Substitutions in a nanobody designed against a leucine-rich repeat protein

The target is leucine-rich repeat-containing protein 74A-like from Percomorphaceae, possibly a single domain of it, with the sequence: MLGRSCLEFLDLSWNRLRGASSLFAALKVNSTLKQLLLSHSSLGGTEAKCLSQALTENRTLELLDLSANTMDDEAAGLLSLGLTSNPTLRVLKLVYNPMTNTGALSLLKAALSNKSALENLDISSVFVNEDFVEMLTEARRRRRPALDVQHSAMSFVTRNLTALQVFKESLAERNMSVMDFFKALDKEGSRQVSTADFRKAVKEANLPLDQHQLGWLVRKFDGKCTCRIAYSQFADI

The starting binder is a nanobody (VHH) of 115 residues: QVQLQESGGGLVQAGGSLRLSCAVSGILVSRSNNYWYRQAPGKQRELVAIIEPGGSTGYADSAKGRFTISRDNTKNTVYLQMDNLKPEDTAVYYCNAVSVEDNYWGQGTQVTVSS

Predicted structure:
């Protein structure tokens, strides 16, 4: 029985768990388990409620991996209740769950609780908004410099869509097309330019693209990562 | 209004193949995480595959090597190619799109694999 075992590590990942509530009831009273891996285990809101209750009482678990389950924003909210009052969990992984910024924000607020000792929150597949990033940045600056949160950025996705628009509009202000820009850069007439020369030319022209926007623009033009841009295919961009 | 419409399910013999499609309107598949889930009768919904905006993919262990998730951004459509199908693959398959603020599900398509 988990509640009275000497086990410090338990990997139940890739299992269709029957009686997950029994596992979490045992976790509630267990004092030996440090790491629990439950990735790809079909866990959702019902399990999140039970697990949250276990986290309010458990004082030994340090790593919990719930990646690749069905933890949506409601499940994240339920988990955040237990996380708020748990002083021993250090790592929580929730990659590849159908969670939005709402769930991510619930988890961040719980991780920033005075009682929480969380050091790593891995939600690296979850897009977050500006309010989330501001809250994390301020918390890291003031109280929690060691807290590491992995997430996807909304500005990253938005910048991919706007990076091309920024590029085209800034060139149009100079009466240049995208093709004109590439042709001016292609001194040898090879109909290709290196990605390094492209990056340099963008910086030298002082186009209003940051490093993230420039990086995604390069990937758009060199989708096969050859380090060359065969630009004649972009004539009608 | 965001809509996800699955198609391509049906009855197939064990060892056969099916290609599922998820046509998306109202959001761009290039700007969301796109998932395939499945739910067999009497079981919980489980993750099958994911494709991220940058093209990175992931698979459940039961699908790895047999299923391939892909995306066509010009048709705004996500695909699941399922090869070497087994009776235990019988389920309703759902597509799911998750962005910053929104989580959308399709209605599902039935896949039945006969022995």
């Amino acid at each position: 029985m988990l509640g009275r075992s000497c086990l410090e590590f338990l990997d139940l990942s890739w299992n269709r768990l029957r009686g997950a509530s029994s596992l979490f009831a045992a976790l509630k009273v267990n004092s030996t388990l440090k790491q629990l891996l439950l990735s790809h285990s079909s866990l959702g809101g019902t399990e999140a409620k039970c697990l949250s209750q276990a986290l309010t009482e458990n004082r030994t678990l340090e790593l919990l991996d719930l990646s690749a389950n069905t933890m949506d924003d409601e499940a994240a909210g339920l988990l955040s209740l237990g996380l708020t009052s748990n002083p021993t969990l250090r790592v929580l992984k929730l990659v590849y769950n159908p969670m939005t910024n709402t769930g991510a924000l619930s988890l961040l607020k719980a991780a920033l609780s005075n009682k929480s000792a969380l050091e790593n929150l891995d939600i690296s597949s979850v897009f977050v908004n500006e309010d989330f990033v501001e809250m994390l940045t301020e918390a890291r600056r003031r109280r929690r410099p060691a807290l590491d949160v992995q997430h996807s950025a909304m500005s990253f996705v938005t910048r991919n869509l706007t990076a091309l628009q920024v590029f085209k509009e800034s060139l149009a202000e100079r009466n240049m097309s995208v093709m004109d820009f590439f042709k001016a850069l292609d001194k040898e007439g090879s109909r290709q330019v290196s990605t390094a020369d492209f990056r340099k030319a963008v910086k030298e022209a002082n186009l209003p693209l940051d490093q993230h926007q420039l990086g995604w623009l390069v990937r758009k033009f060199d989708g096969k990562c050859t380090c060359r841009i065969a630009y004649s295919q972009f004539a009608d961009i | 209004q965001v809509q996800l419409q699955e198609s391509g399910g049906g009855l197939v013999q064990a060892g056969g193949s099916l290609r599922l499609s998820c046509a998306v309107s109202g959001i761009l598949v290039s700007r969301s995480n796109n998932y395939w889930y499945r739910q067999a009768p009497g079981k919980q919904r489980e993750l099958v595959a994911i494709i991220e905006p940058g093209g990175s993919t992931g698979y459940a262990d039961s699908a790895k090597g047999r299923f391939t998730i892909s995306r066509d951004n010009t048709k705004n459509t996500v695909y699941l190619q399922m090869d070497n199908l087994k009776p235990e693959d019988t389920a309703v398959y759902y597509c799911n799109a998750v962005s910053v603020e929104d989580n959308y599900w399709g209605q599902g398509t039935q896949v039945t694999v006969s022995s």

Residues are numbered sequentially along each chain, without an antibody numbering scheme. All structures and binding outcomes described here are computational estimates, and none has been measured.

The site consists largely of loops. Binder Tyr35, Ile50 and Glu52 gather around target Tyr96, binder Asn33 and Pro53 lie against target Phe127, and CDR3 covers target Pro98, Asn101 and Phe127 to Asn129. The framework also takes part, with binder Glu46 forming a salt bridge to target Arg16 and binder Gln44 a hydrogen bond to target Glu47. Each variant is made from, and compared with, the best design so far, called the parent.

The first variant, p.Asp102Ser, alters a CDR3 aspartate that only grazes target Thr100. It is predicted to improve binding and becomes the parent. Serine touches Thr100 just as lightly, while binder Asn103 gains packing on target Pro98 and binder Leu28 loses contact with target Leu161. Removing a charge with no evident partner may help, although the contacts offer no clear explanation.

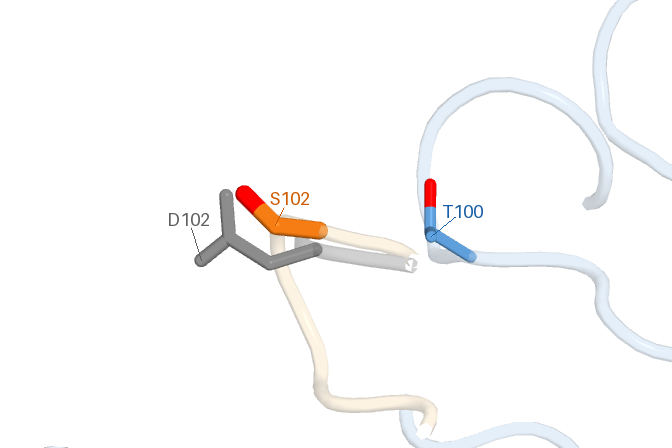
The p.Asp102Ser substitution beside target Thr100, with the old binder laid onto the new pose, the old side chain gray, the new one orange and target residues blue. Each close-up shows one of several predicted models, with close polar atoms joined by dashes; the text counts only contacts that most of the models share.

The variant p.Glu52Leu/p.Glu101Tyr/p.Ser102Leu spans CDR2 and CDR3. In the parent, Glu52 packs against and hydrogen-bonds to target Tyr96, Glu101 forms a salt bridge with target Arg159, and Ser102 brushes target Thr100. This combination ranks far worse and cannot be placed reliably on the target. Leucine cannot reproduce the hydrogen bond, nor tyrosine the salt bridge, but the effects of the three substitutions cannot be separated.

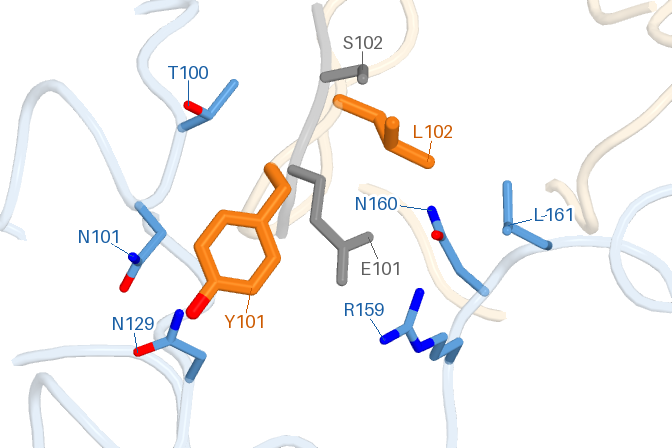
The p.Glu101Tyr/p.Ser102Leu substitutions laid onto the parent's pose, near target Thr100, Asn101, Asn129 and Arg159 to Leu161.

In p.Arg31Tyr/p.Ile50Val/p.Tyr59His, the replaced residues are CDR1 Arg31, which rests on target Thr158, CDR2 Ile50, which rests on target Tyr96, and CDR2 Tyr59, which skims target Trp14 and His40. The substitutions are together predicted to be harmless, without benefit, and the parent stays. Although the pose shifts, Tyr31 and Val50 keep the same packing partners, and His59 still skims Trp14. That continuity probably accounts for the similar ranking.

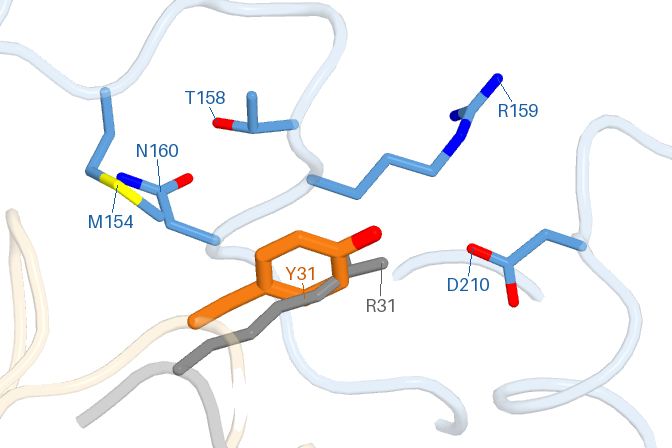
The p.Arg31Tyr substitution with target Met154, Thr158 to Asn160 and Asp210.

The single substitution p.Ile50Leu exchanges the isoleucine against target Tyr96 for its isomer. It ranks about level with the parent and is not kept. Leucine also packs on the ring, suggesting that either aliphatic shape serves. The salt bridge from binder Glu101 to target Arg159 disappears at no apparent cost.

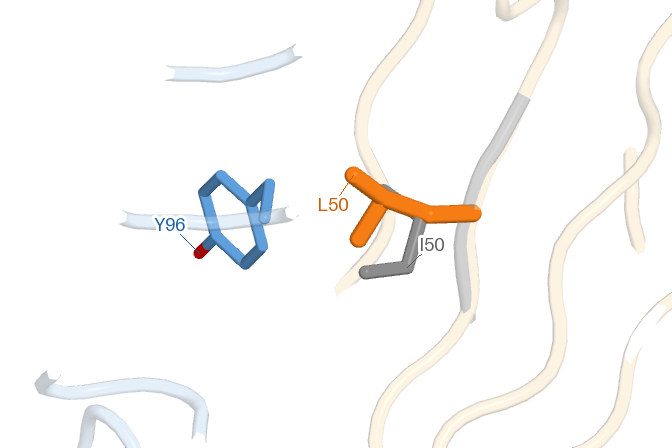
The p.Ile50Leu substitution beside target Tyr96, with the old binder laid onto the new pose.

In CDR1, p.Asn33Gly removes a side chain that hydrogen-bonds to the backbone of target Ser125. The variant is expected to be a much weaker binder, and no dependable pose emerges. Glycine has no side chain to make that bond and also loosens the backbone, so Asn33 probably anchors the loop, helps to shape it, or both.

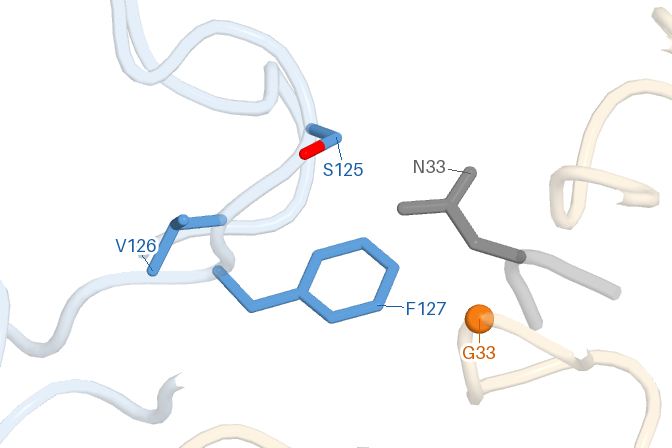
The p.Asn33Gly substitution beside target Ser125, Val126 and Phe127.

The variant p.Asn33Asp/p.Ile50Met/p.Tyr59Thr changes the same asparagine, along with the isoleucine on target Tyr96 and the tyrosine at the fringe of target Trp14 and His40. It is a far poorer predicted binder, again without a trustworthy pose. Aspartate matches asparagine in size but is charged and lacks its hydrogen-bond donor. The glycine result makes position 33 the leading suspect, though Met50 and Thr59 may contribute.

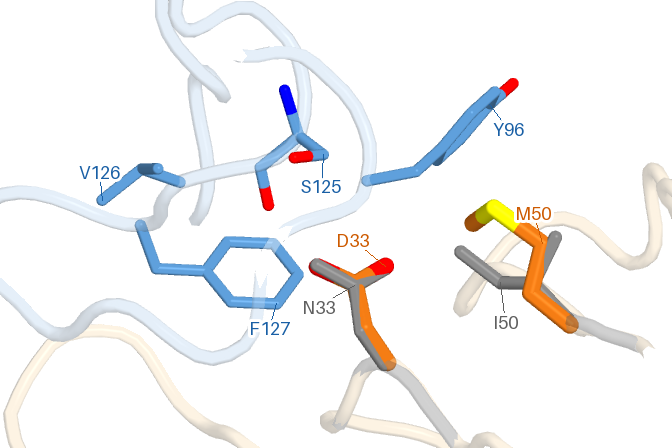
The p.Asn33Asp/p.Ile50Met substitutions laid onto the parent's pose, with target Tyr96 and Ser125 to Phe127.

Next, p.Gly26Thr/p.Arg31His/p.Val100Thr alters CDR1 and CDR3. Gly26 has no consistent target contact, and Arg31 lies on target Thr158. Binder Val100 packs on target Phe127, Val128 and Asn129 and makes a main-chain hydrogen bond with target Asn101. The variant ranks better, and all three substitutions are carried forward.

Thr26 now lightly touches target Pro208, Asp210 and Gln213, and His31 packs on target Met154 and Thr162. Binder Thr100 preserves the contacts of valine, whose branched shape it shares, while offering a hydroxyl to a partly polar surface. Elsewhere, binder Arg45 gains packing on target Thr70 and binder Lys43 is no longer close to the like charge of target Arg16, although the Glu101 salt bridge and the Asn103 packing are lost. The broader reach of CDR1 may help, but no single substitution can be credited.

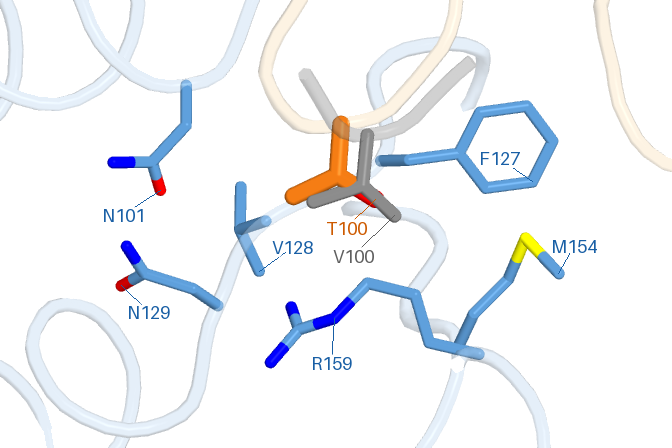
The p.Val100Thr substitution among target Asn101, Phe127 to Asn129, Met154 and Arg159.

In p.Leu28Thr/p.His31Arg/p.Pro53Lys, three packing residues change: Leu28 on target Thr162 and Val166, His31 on target Met154 and Thr162, and CDR2 Pro53 on target Phe127. The combination is predicted to be very harmful. The nanobody adopts a different pose, in which Thr28 merely grazes target Glu173 and neither Arg31 nor Lys53 holds a steady contact. Because arginine occupied position 31 in earlier parents, the loss of nonpolar packing at 28 or 53 is the likelier cause.

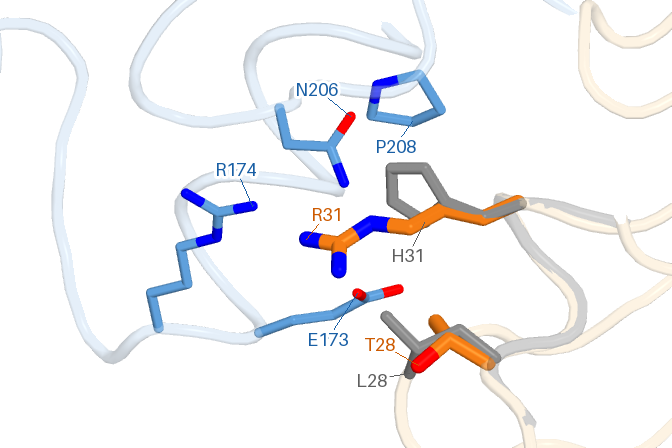
The p.Leu28Thr/p.His31Arg substitutions near target Glu173, Arg174, Asn206 and Pro208, with the old binder laid onto the new pose.

The substitution p.Thr26Gln lengthens the CDR1 residue that lightly touches target Pro208, Asp210 and Gln213. This variant is expected to be a stronger binder and becomes the parent. Glutamine itself makes only glancing contacts, with target Leu161, Thr162, Ala163 and Trp216. However, binder Ile27 now packs on target Asn160 and Thr162, and the backbone of binder Leu28 hydrogen-bonds to Asn160, while binder Glu101 loses a hydrogen bond to target Asn129. The gain therefore seems indirect, arising from a better-seated CDR1.

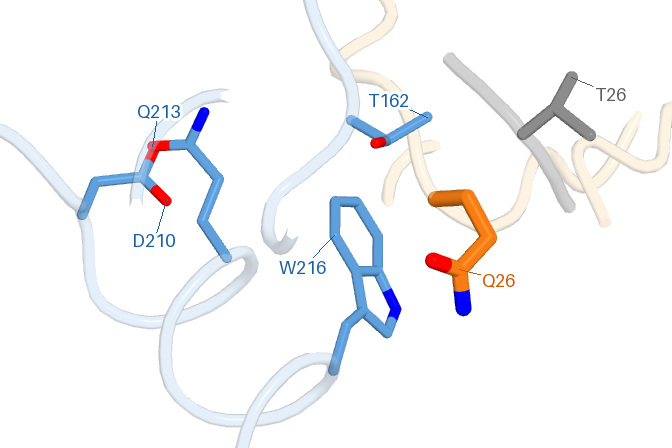
The p.Thr26Gln substitution with target Thr162, Asp210, Gln213 and Trp216.

The variant p.Ile27Arg/p.Ser99Pro/p.Asn103Gln replaces that isoleucine on target Asn160 and Thr162, together with CDR3 Ser99 and Asn103, which hydrogen-bond to the backbones of target Arg159 and Pro98, respectively. It is predicted to impair binding severely, leaving the pose uncertain. Any of the three could be responsible: arginine brings charge to a packing position, proline removes a hydroxyl and constrains the loop, and glutamine holds its amide farther out.

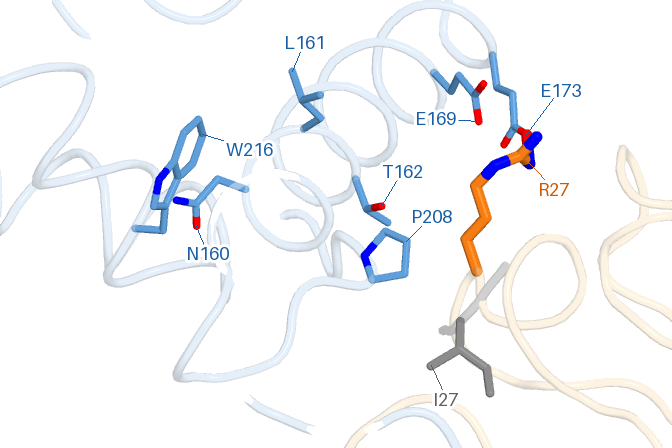
The p.Ile27Arg substitution with target Asn160 to Thr162, Glu169, Glu173, Pro208 and Trp216.

With p.Leu28Met, the change falls on a leucine that now packs against target Asp210, His212, Gln213 and Trp216 and bonds through its backbone to target Asn160. Predicted binding is essentially unchanged, so leucine is retained. Methionine keeps the hydrogen bond and the packing on His212 and Trp216, which suggests that nonpolar contact with these rings matters more than contact with Asp210 or Gln213.

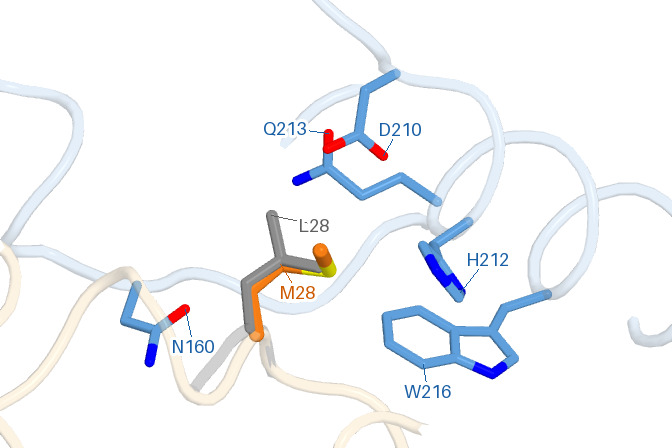
The p.Leu28Met substitution among target Asn160, Asp210, His212, Gln213 and Trp216.

The substitution p.Asn103Asp changes only the CDR3 amide that hydrogen-bonds to the backbone of target Pro98. It ranks far below the parent and yields no reliable pose. Proline has no backbone NH, so its carbonyl must be accepting the bond. Aspartate cannot normally donate one, and would probably set a negative charge against that oxygen.

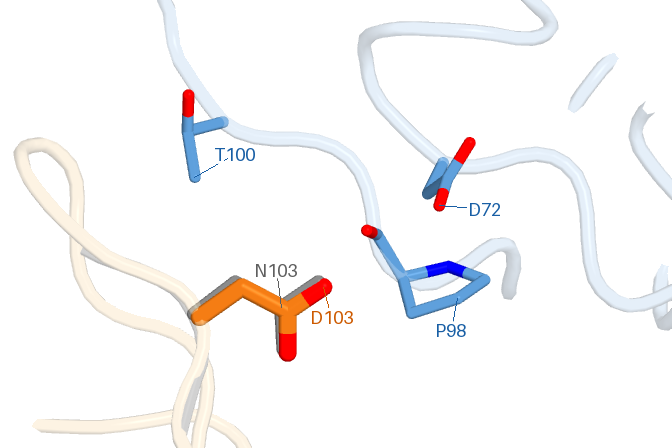
The p.Asn103Asp substitution laid onto the parent's pose, with target Asp72, Pro98 and Thr100.

In p.Leu28Thr/p.His31Arg/p.Asn103Glu, the same asparagine is replaced along with Leu28, on the patch around target Trp216, and His31, now resting on target Val157 and Asn160. The result is a much poorer predicted binder whose placement is unresolved. Glutamate, like aspartate, lacks a donor for the Pro98 carbonyl. The two CDR1 substitutions also appeared in an earlier low-ranking variant, so the effect cannot be assigned to position 103 alone.

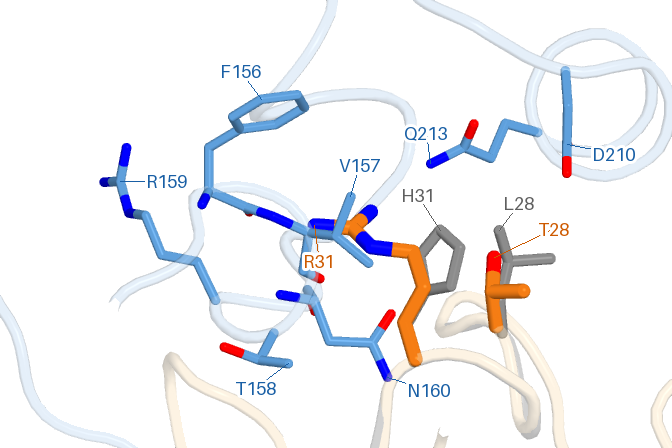
The p.Leu28Thr/p.His31Arg substitutions laid onto the parent's pose, with target Phe156 to Asn160, Asp210 and Gln213.

The substitution p.Ile50Leu returns on the current parent, where isoleucine still lies against target Tyr96. Once more it is predicted to be harmless, and it is not adopted. Leucine maintains the packing, consistent with a tolerant aliphatic position, although binder Tyr35 loses its hydrogen bond to the backbone of target Asn97.

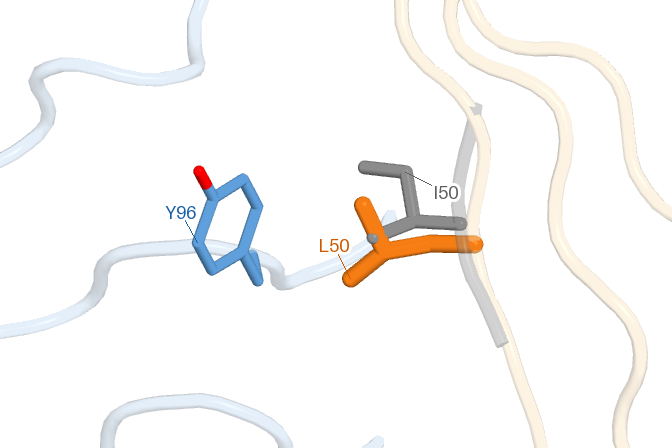
The p.Ile50Leu substitution in the current parent, beside target Tyr96.

The best design overall is thus p.Gly26Gln/p.Arg31His/p.Val100Thr/p.Asp102Ser relative to the start. It ranks far better than the starting nanobody and has a confidently predicted interface. Its sequence is: QVQLQESGGGLVQAGGSLRLSCAVSQILVSHSNNYWYRQAPGKQRELVAIIEPGGSTGYADSAKGRFTISRDNTKNTVYLQMDNLKPEDTAVYYCNAVSTESNYWGQGTQVTVSS

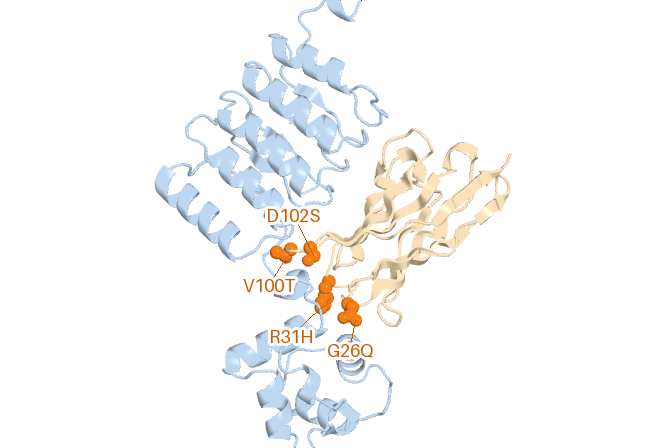
The final complex, with the target pale blue, the binder pale orange and the side chains that differ from the start as orange spheres.

Against this target, the predictions favor neutral amides that bond to exposed backbone, namely binder Asn33 at target Ser125 and binder Asn103 at target Pro98. They also favor nonpolar packing, with isoleucine or leucine at binder position 50 on target Tyr96, and leucine or methionine at 28 on target His212 and Trp216. Glutamine at 26 appears to help seat CDR1 along target Asn160 and Thr162, and serine is preferred to aspartate at 102. Binder Thr100 packs on target Phe127 to Asn129 and hydrogen-bonds to target Thr158 in the final model, although neither it nor His31 is tested alone.

The clearest substitutions to avoid are glycine at 33 and aspartate at 103. Combinations that introduce an acid at either position, shorten Leu28, or disturb Ile27, Glu52, Pro53 or Ser99 also rank poorly, but their individual effects remain unresolved.